Side-chain preferences of a minibinder against a VapC family toxin

The target is a type II toxin-antitoxin system VapC family toxin from Micrococcales: MIVLDTNVVSEPLSRVPDQNVLRWIAEHATDLAITSITVAELRFGVQRMTEGRRRDHLAAAVHDLIVGAAERILPFDAEAADTAGRLRARRESVGRLVSAEDTMIAAICLAGGHALATRNTRDFDDAGVELHNPWAD

The starting design is a 69-residue minibinder: PTEEEKARARRMLAKLMRRLDRAEKAGDKEAYADLAYFILEVALRYGGKDGPRARIYKNPYNPEADDDQ

A model of the two together, with the target as the first chain:
Amino acid sequence: MIVLDTNVVSEPLSRVPDQNVLRWIAEHATDLAITSITVAELRFGVQRMTEGRRRDHLAAAVHDLIVGAAERILPFDAEAADTAGRLRARRESVGRLVSAEDTMIAAICLAGGHALATRNTRDFDDAGVELHNPWAD
Amino acid sequence: PTEEEKARARRMLAKLMRRLDRAEKAGDKEAYADLAYFILEVALRYGGKDGPRARIYKNPYNPEADDDQ
């Protein structure tokens, strides 16, 4: 499967989504997944917004997305967690520290043999994961 | 997912992408944003069996779209 990172999932939810990203999503639709880490990041992003109608509507959209995609949400399980620890230690030793969330998403991909769709392919080019950039493809 | 479900999802997404292109060319920002969200939902859902495809999903950019039923 191709795992969407949080930035890719967020693009269709933005004010003016990039049409190239939307086309890429449509073309790969039957092979897409997201992670439980992305679910947490989306909820965090919504909850930190200024209170109001826009936040409420986005919260409902995120909820509906999670429910609808339930069978496509990959868990951060024990194998992925072990992989994440190894990946973080390796990247720290070479000064390529990225966020804990990005490390966990990459670890889910490694443990499950999935590709990763991300805007920031350079952040993951040493992770041993097949990469796609929906903005460039 | 079955090959039939995949084919249904692909047909729906092709239709949504054509509507997206028309909305962009028309300058219809609200329709564009609604279609962008719907494309993501269909892509992750496979056009789910019980999902309301024709229901109006809230446009995060336009907070009043849902209340005007």

The site runs from the target's P12, L13 and P17, along a helix bearing Q19, L22, R23 and A26, to a loop at A29 and T30. It also includes the strand residues L4, L32, A33 and I34 and a helical stretch from H57 to R72. All structures and outcomes here are computed predictions, and real binding may differ. Each round alters the baseline, the best design so far, and its substitutions are carried forward only if they produce a new baseline.

Round 1 tests L20M+P63D. The binder's L20, in helix 1, rests against target Q19 and L22, while its loop residue P63 has no stable contact. The variant ranks far lower. M20 keeps the same partners, and D63 hydrogen-bonds to target H57, so the contacts do not explain the drop.

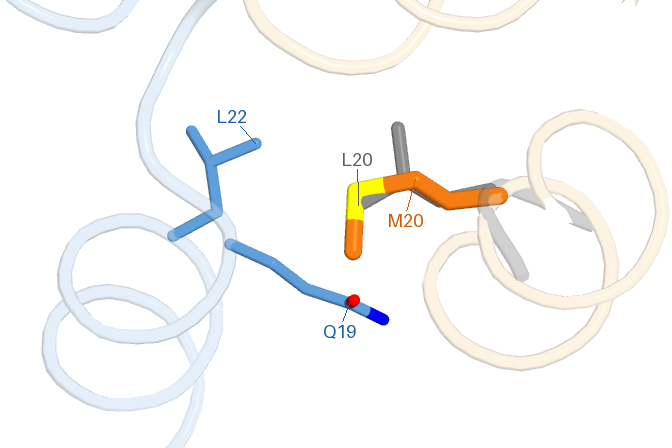
L20M beside target Q19 and L22, with the old side chain in gray, the new one in orange and target residues in blue. Throughout, dashed lines are the polar contacts of just the one model drawn; the text follows the consensus of the predictions, so the two can differ.

Round 2 combines L20A+L40P+Y61R. L20 touches target Q19 and L22, L40 in helix 2 meets target P12 and L65, and the binder's loop residue Y61 has no lasting partner. This design ranks far below the baseline. A20 loses its contacts, P40 retains only target P12, and the contacts of nearby binder residues shift. Lost nonpolar surface and a proline that strains the helix are both plausible causes.

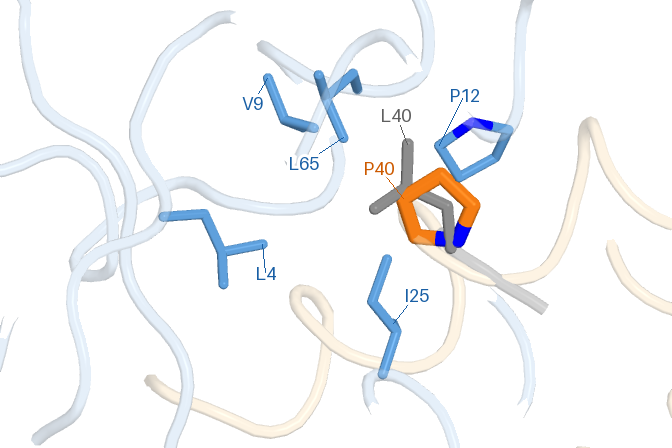
L40P with target L4, V9, P12, I25 and L65.

Round 3 introduces M17E+A43M. M17 in helix 1 lies across target L22, R23 and A26, and A43 in helix 2 sits against target A29. The pair ranks far lower. No reliable binding arrangement is predicted, perhaps because glutamate brings charge into a largely nonpolar contact, or because methionine overfills the alanine's space.

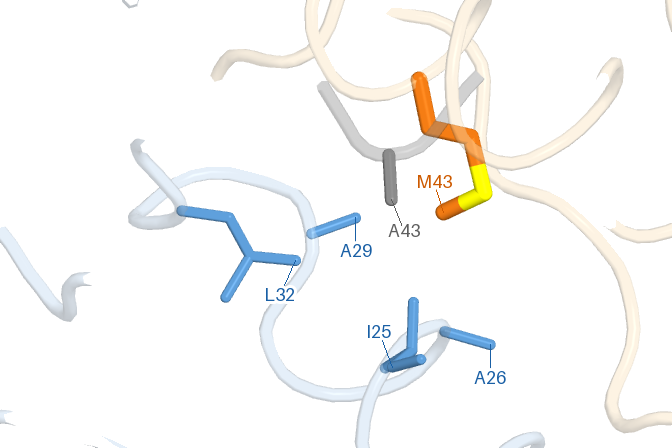
A43M with target I25, A26, A29 and L32.

Round 4 tests R45F+P52F. R45, at the end of helix 2, touches target G68, and P52 in helix 3 makes no consistent contact. The design ranks higher and becomes the baseline. F45 covers target D64, L65, G68 and A69, and F52 covers target D64, V67 and G68. The binder's R10 now hydrogen-bonds to target T30 and its R55 forms a salt bridge with target D64, although its Y37 and L44 lose some contact. Glycine leaves a helix surface open to large side chains, so broader coverage around target G68 may help, but neither substitution is isolated.

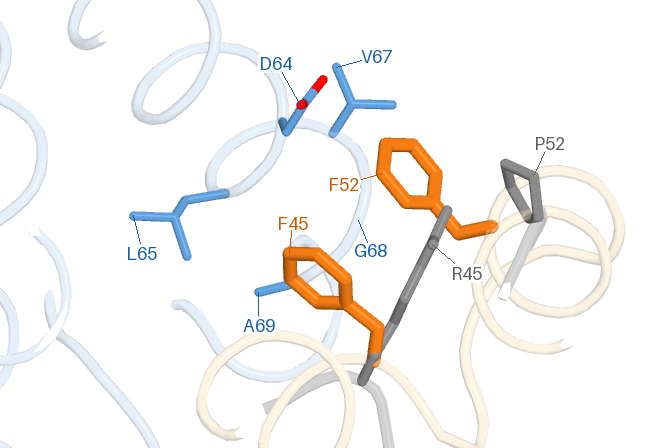
R45F+P52F with target D64, L65, V67, G68 and A69.

Round 5 makes L44A+G47D. L44 in helix 2 now only grazes target L32, L65, A69 and R72, and G47 in the following loop brushes target E71. The result ranks lower. A44 makes only marginal contacts, and D47 finds no stable partner. Alanine probably leaves the hydrophobic surface near target L32 less well covered, though replacing a flexible glycine could also matter.

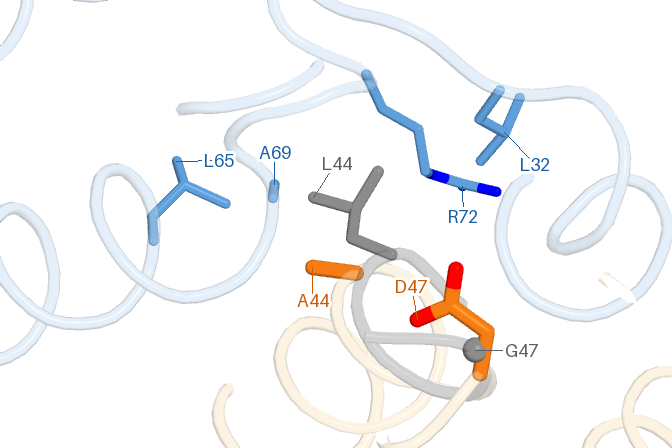
L44A+G47D with target L32, L65, A69 and R72.

Round 6 tests R10K+L44W. R10 in helix 1 hydrogen-bonds to target T30, and L44 lies loosely near target L32, L65, A69 and R72. The variant ranks below the baseline. K10 loses T30, whereas W44 contacts target L32, A33, I34, L65, A69 and R72 and adds hydrogen bonds. More contact is evidently not sufficient: the indole may be too bulky, or the loss at T30 may outweigh it.

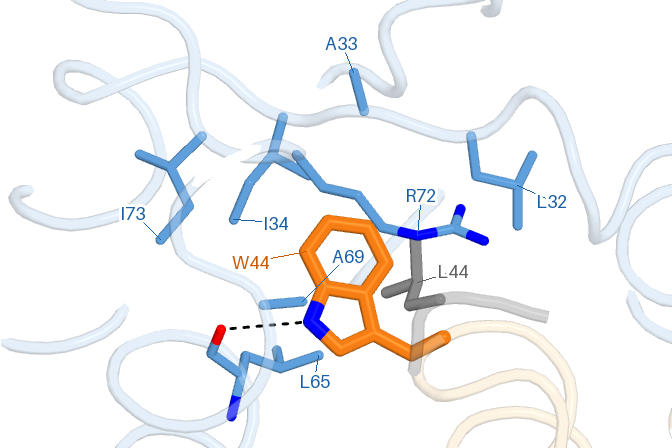
L44W with target L32, A33, I34, L65, A69, R72 and I73.

In round 7, L20R+F52M replaces the leucine on target Q19 and L22 and the ring on target D64, V67 and G68. The design ranks far lower. R20 scarcely reaches its partners, M52 keeps only G68, and the binder's R10 and Y46 lose contacts too. A charged side chain is probably a poor neighbour for target L22, although the two effects cannot be separated.

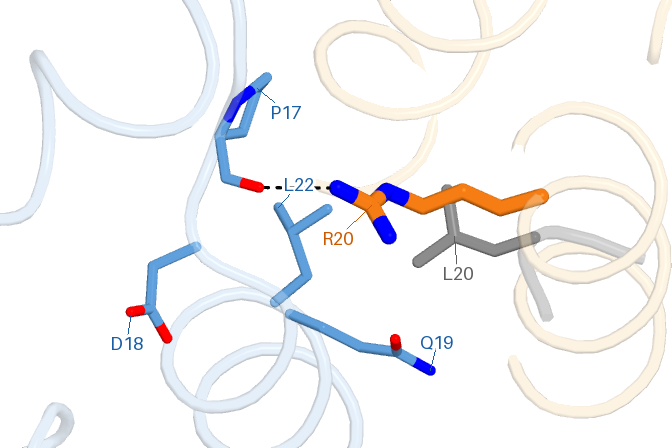
L20R with target P17, D18, Q19 and L22.

Round 8 applies V42T+F45R to helix 2. V42 has no regular target partner, while F45 spans target D64, L65, G68 and A69. This combination ranks lower. The restored arginine touches only G68, though the binder's Y37 and L44 recover some earlier contacts. Arginine may be unwelcome near the target's positive R72, or threonine may disturb the binder's own packing.

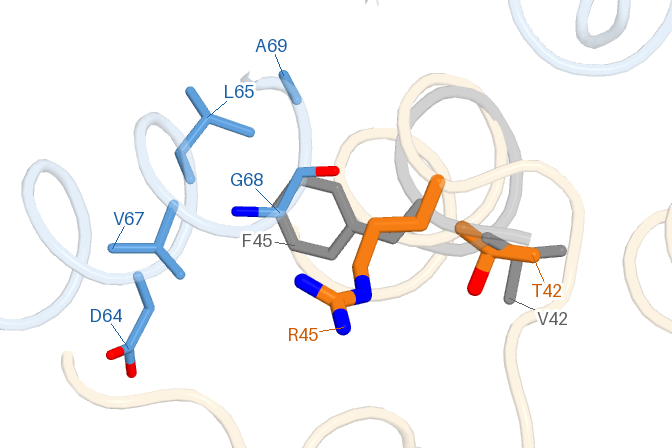
V42T+F45R with target D64, L65, V67, G68 and A69.

Round 9 tests R19K+L44A+G47D. The binder's R19, in helix 1, has no stable contact, its L44 skims target L32, L65, A69 and R72, and its G47 skims target E71. The variant ranks far lower. A44 again makes little contact, and D47 now lies near the like charge of E71. Repulsion may compound poor filling, but the contacts reveal no role for K19.

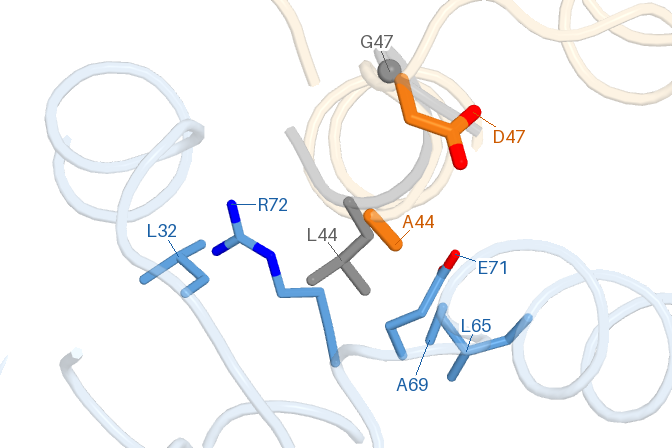
L44A+G47D with target L32, L65, A69, E71 and R72.

Round 10 introduces A43Q+Y46A. A43 abuts target A29, and the loop residue Y46 leans on target T30 and R72, hydrogen-bonding to the latter. The design ranks far beneath the baseline. Its placement on the target becomes uncertain. As in round 3, a larger residue at binder position 43 may not fit, though losing the tyrosine could be enough.

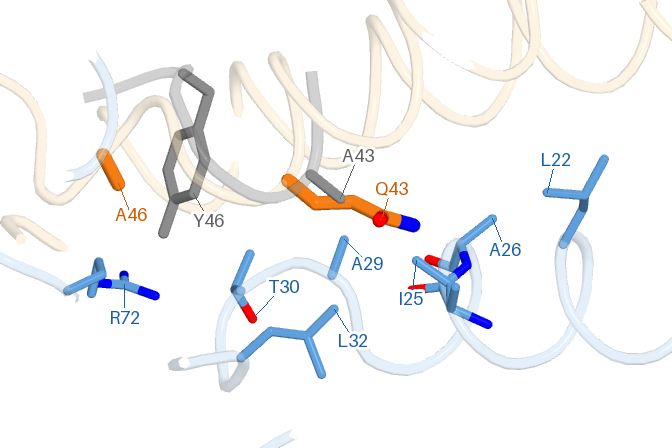
A43Q+Y46A with target L22, I25, A26, A29, T30, L32 and R72.

Round 11 tests Y37H+F45D. Y37 in helix 2 contacts target L13 and A61, and F45 lies over target D64, L65, G68 and A69. The ranking is essentially unchanged, and the baseline stays. H37 touches target L13 and H57, D45 touches only target G68, and the binder's L44 regains target L65. Either the ring at position 45 is dispensable or the histidine offsets its loss.

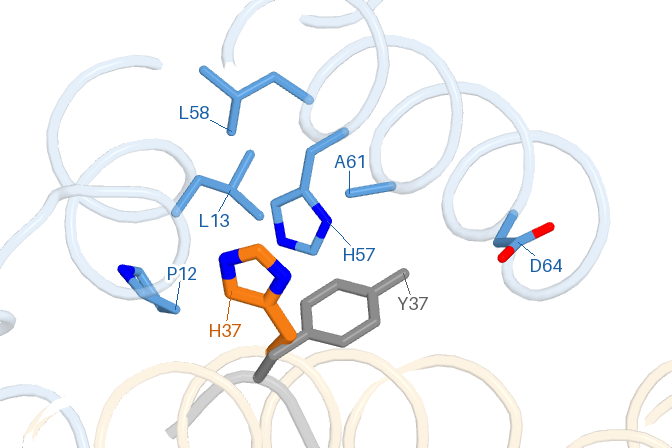
Y37H with target P12, L13, H57, L58, A61 and D64.

Round 12 combines D21E+G47D+K58A. D21 in helix 1 brushes target Q19, G47 brushes target E71, and K58 in helix 3 has no persistent contact. Ranking higher, this design becomes the baseline. E21 forms a salt bridge with target R23, and D47 forms one with target R72, which also hydrogen-bonds to the backbone of binder L44. Charge pairing is the likely benefit, with the longer glutamate reaching further than aspartate. G47D earlier accompanied L44A and formed no such bridge, so its value may depend on its neighbours.

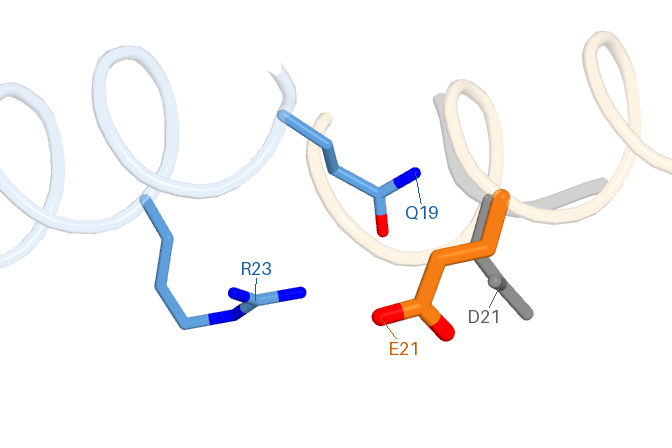
D21E with target Q19 and R23.

Round 13 makes R10K+L40M+F52M. R10 hydrogen-bonds to target T30, L40 now rests on target P12 and L13, and F52 covers target D64, V67 and G68. The variant ranks about level with the baseline and is not kept. K10 touches T30 without the hydrogen bond, M40 keeps both partners, and M52 loses only V67. These similar side chains seem to preserve enough contact, which points toward L44W and L20R as the costlier changes in rounds 6 and 7.

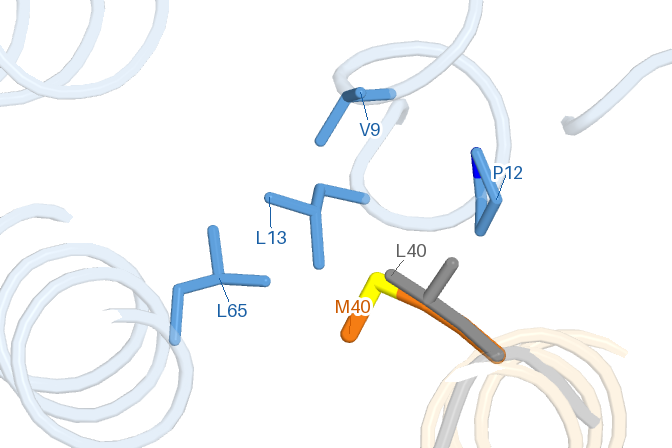
L40M with target V9, P12, L13 and L65.

Round 14 tests R19K+L44F. The binder's R19 still lacks a target partner, and L44 engages target R72 through a backbone hydrogen bond. The pair ranks higher and is adopted as the baseline. F44 nestles among target L4, V9, L32, A33, I34, L65, A69 and R72, while K19 makes no stable contact. The phenyl ring is therefore the likelier contributor, apparently filling a hydrophobic pocket down to L4 and V9, which tryptophan does not reach.

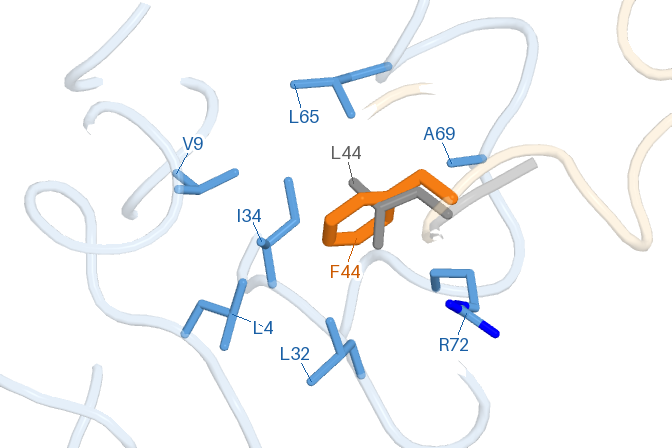
L44F with target L4, V9, L32, I34, L65, A69 and R72.

Round 15 introduces E24D+Y37T. E24 in helix 1 hydrogen-bonds to target Q19, and Y37 lies against target L13, H57 and A61. The result ranks lower. D24 keeps the hydrogen bond, but T37 only grazes target P12 and L13. The binder's F44 and F45 lose some contact, and its D47 approaches target E71. Threonine is probably too short for a surface that tyrosine and histidine both reach.

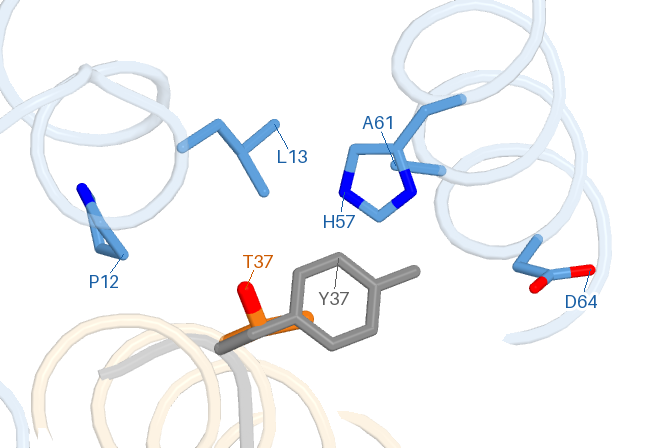
Y37T with target P12, L13, H57, A61 and D64.

Round 16 tests Y32E+F44Y. Y32 in helix 2 rests on target P17 and L22 and hydrogen-bonds to the P17 backbone, while F44 occupies the pocket reaching target L4 and V9. The design ranks far lower. E32 holds no stable contact, and Y44 loses target L4, V9 and I34 while gaining hydrogen bonds to target R72. The hydroxyl may resist burial, and the loss of the ring at position 32 may be just as costly.

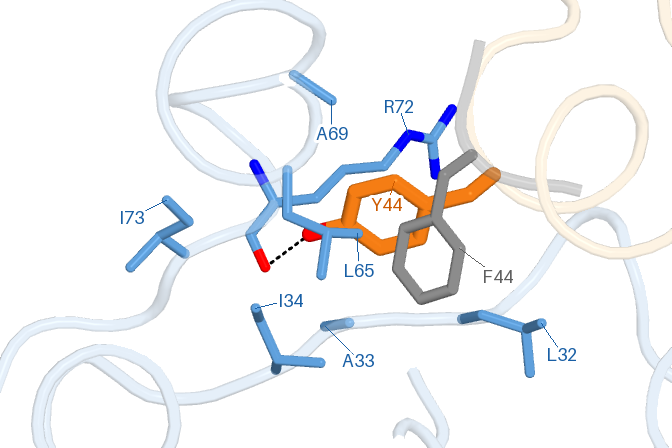
F44Y with target L32, A33, I34, L65, A69, R72 and I73.

The best design is that of round 14, which carries R19K+D21E+L44F+R45F+G47D+P52F+K58A, ranks far higher than the start and has a confidently predicted interface: PTEEEKARARRMLAKLMRKLERAEKAGDKEAYADLAYFILEVAFFYDGKDGFRARIYANPYNPEADDDQ

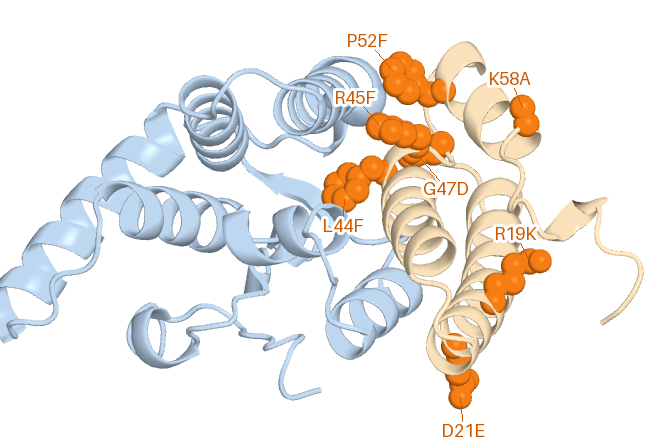
The whole final complex, with the target in pale blue, the binder in pale orange and side chains that differ from the start as orange spheres.

The predictions favor a binder with a nonpolar core of contacts and complementary charges around it. Phenylalanine at binder position 44 suits the pocket lined by target L4, V9, L32 and I34. The binder's M17, L20 and Y32 surround target L22, while a ring at position 37 and leucine or methionine at 40 cover target L13. A small residue at 43 and tyrosine at 46 fit against target A29 and T30. Phenylalanines at 45 and 52 are favored as a pair over target G68, though each can be replaced in some combinations. Around this core, binder E21, D47 and R55 pair with target R23, R72 and D64, respectively.

Because the substitutions come in groups, what to avoid is also an inference. The predictions disfavor designs that replace binder L20, put acids at 17 or 32, shorten 37 to threonine, place proline at 40, enlarge 43 or remove the ring at 46. They likewise disfavor designs with alanine, tryptophan or tyrosine at 44, and those in which an acid at 47 sits close to target E71.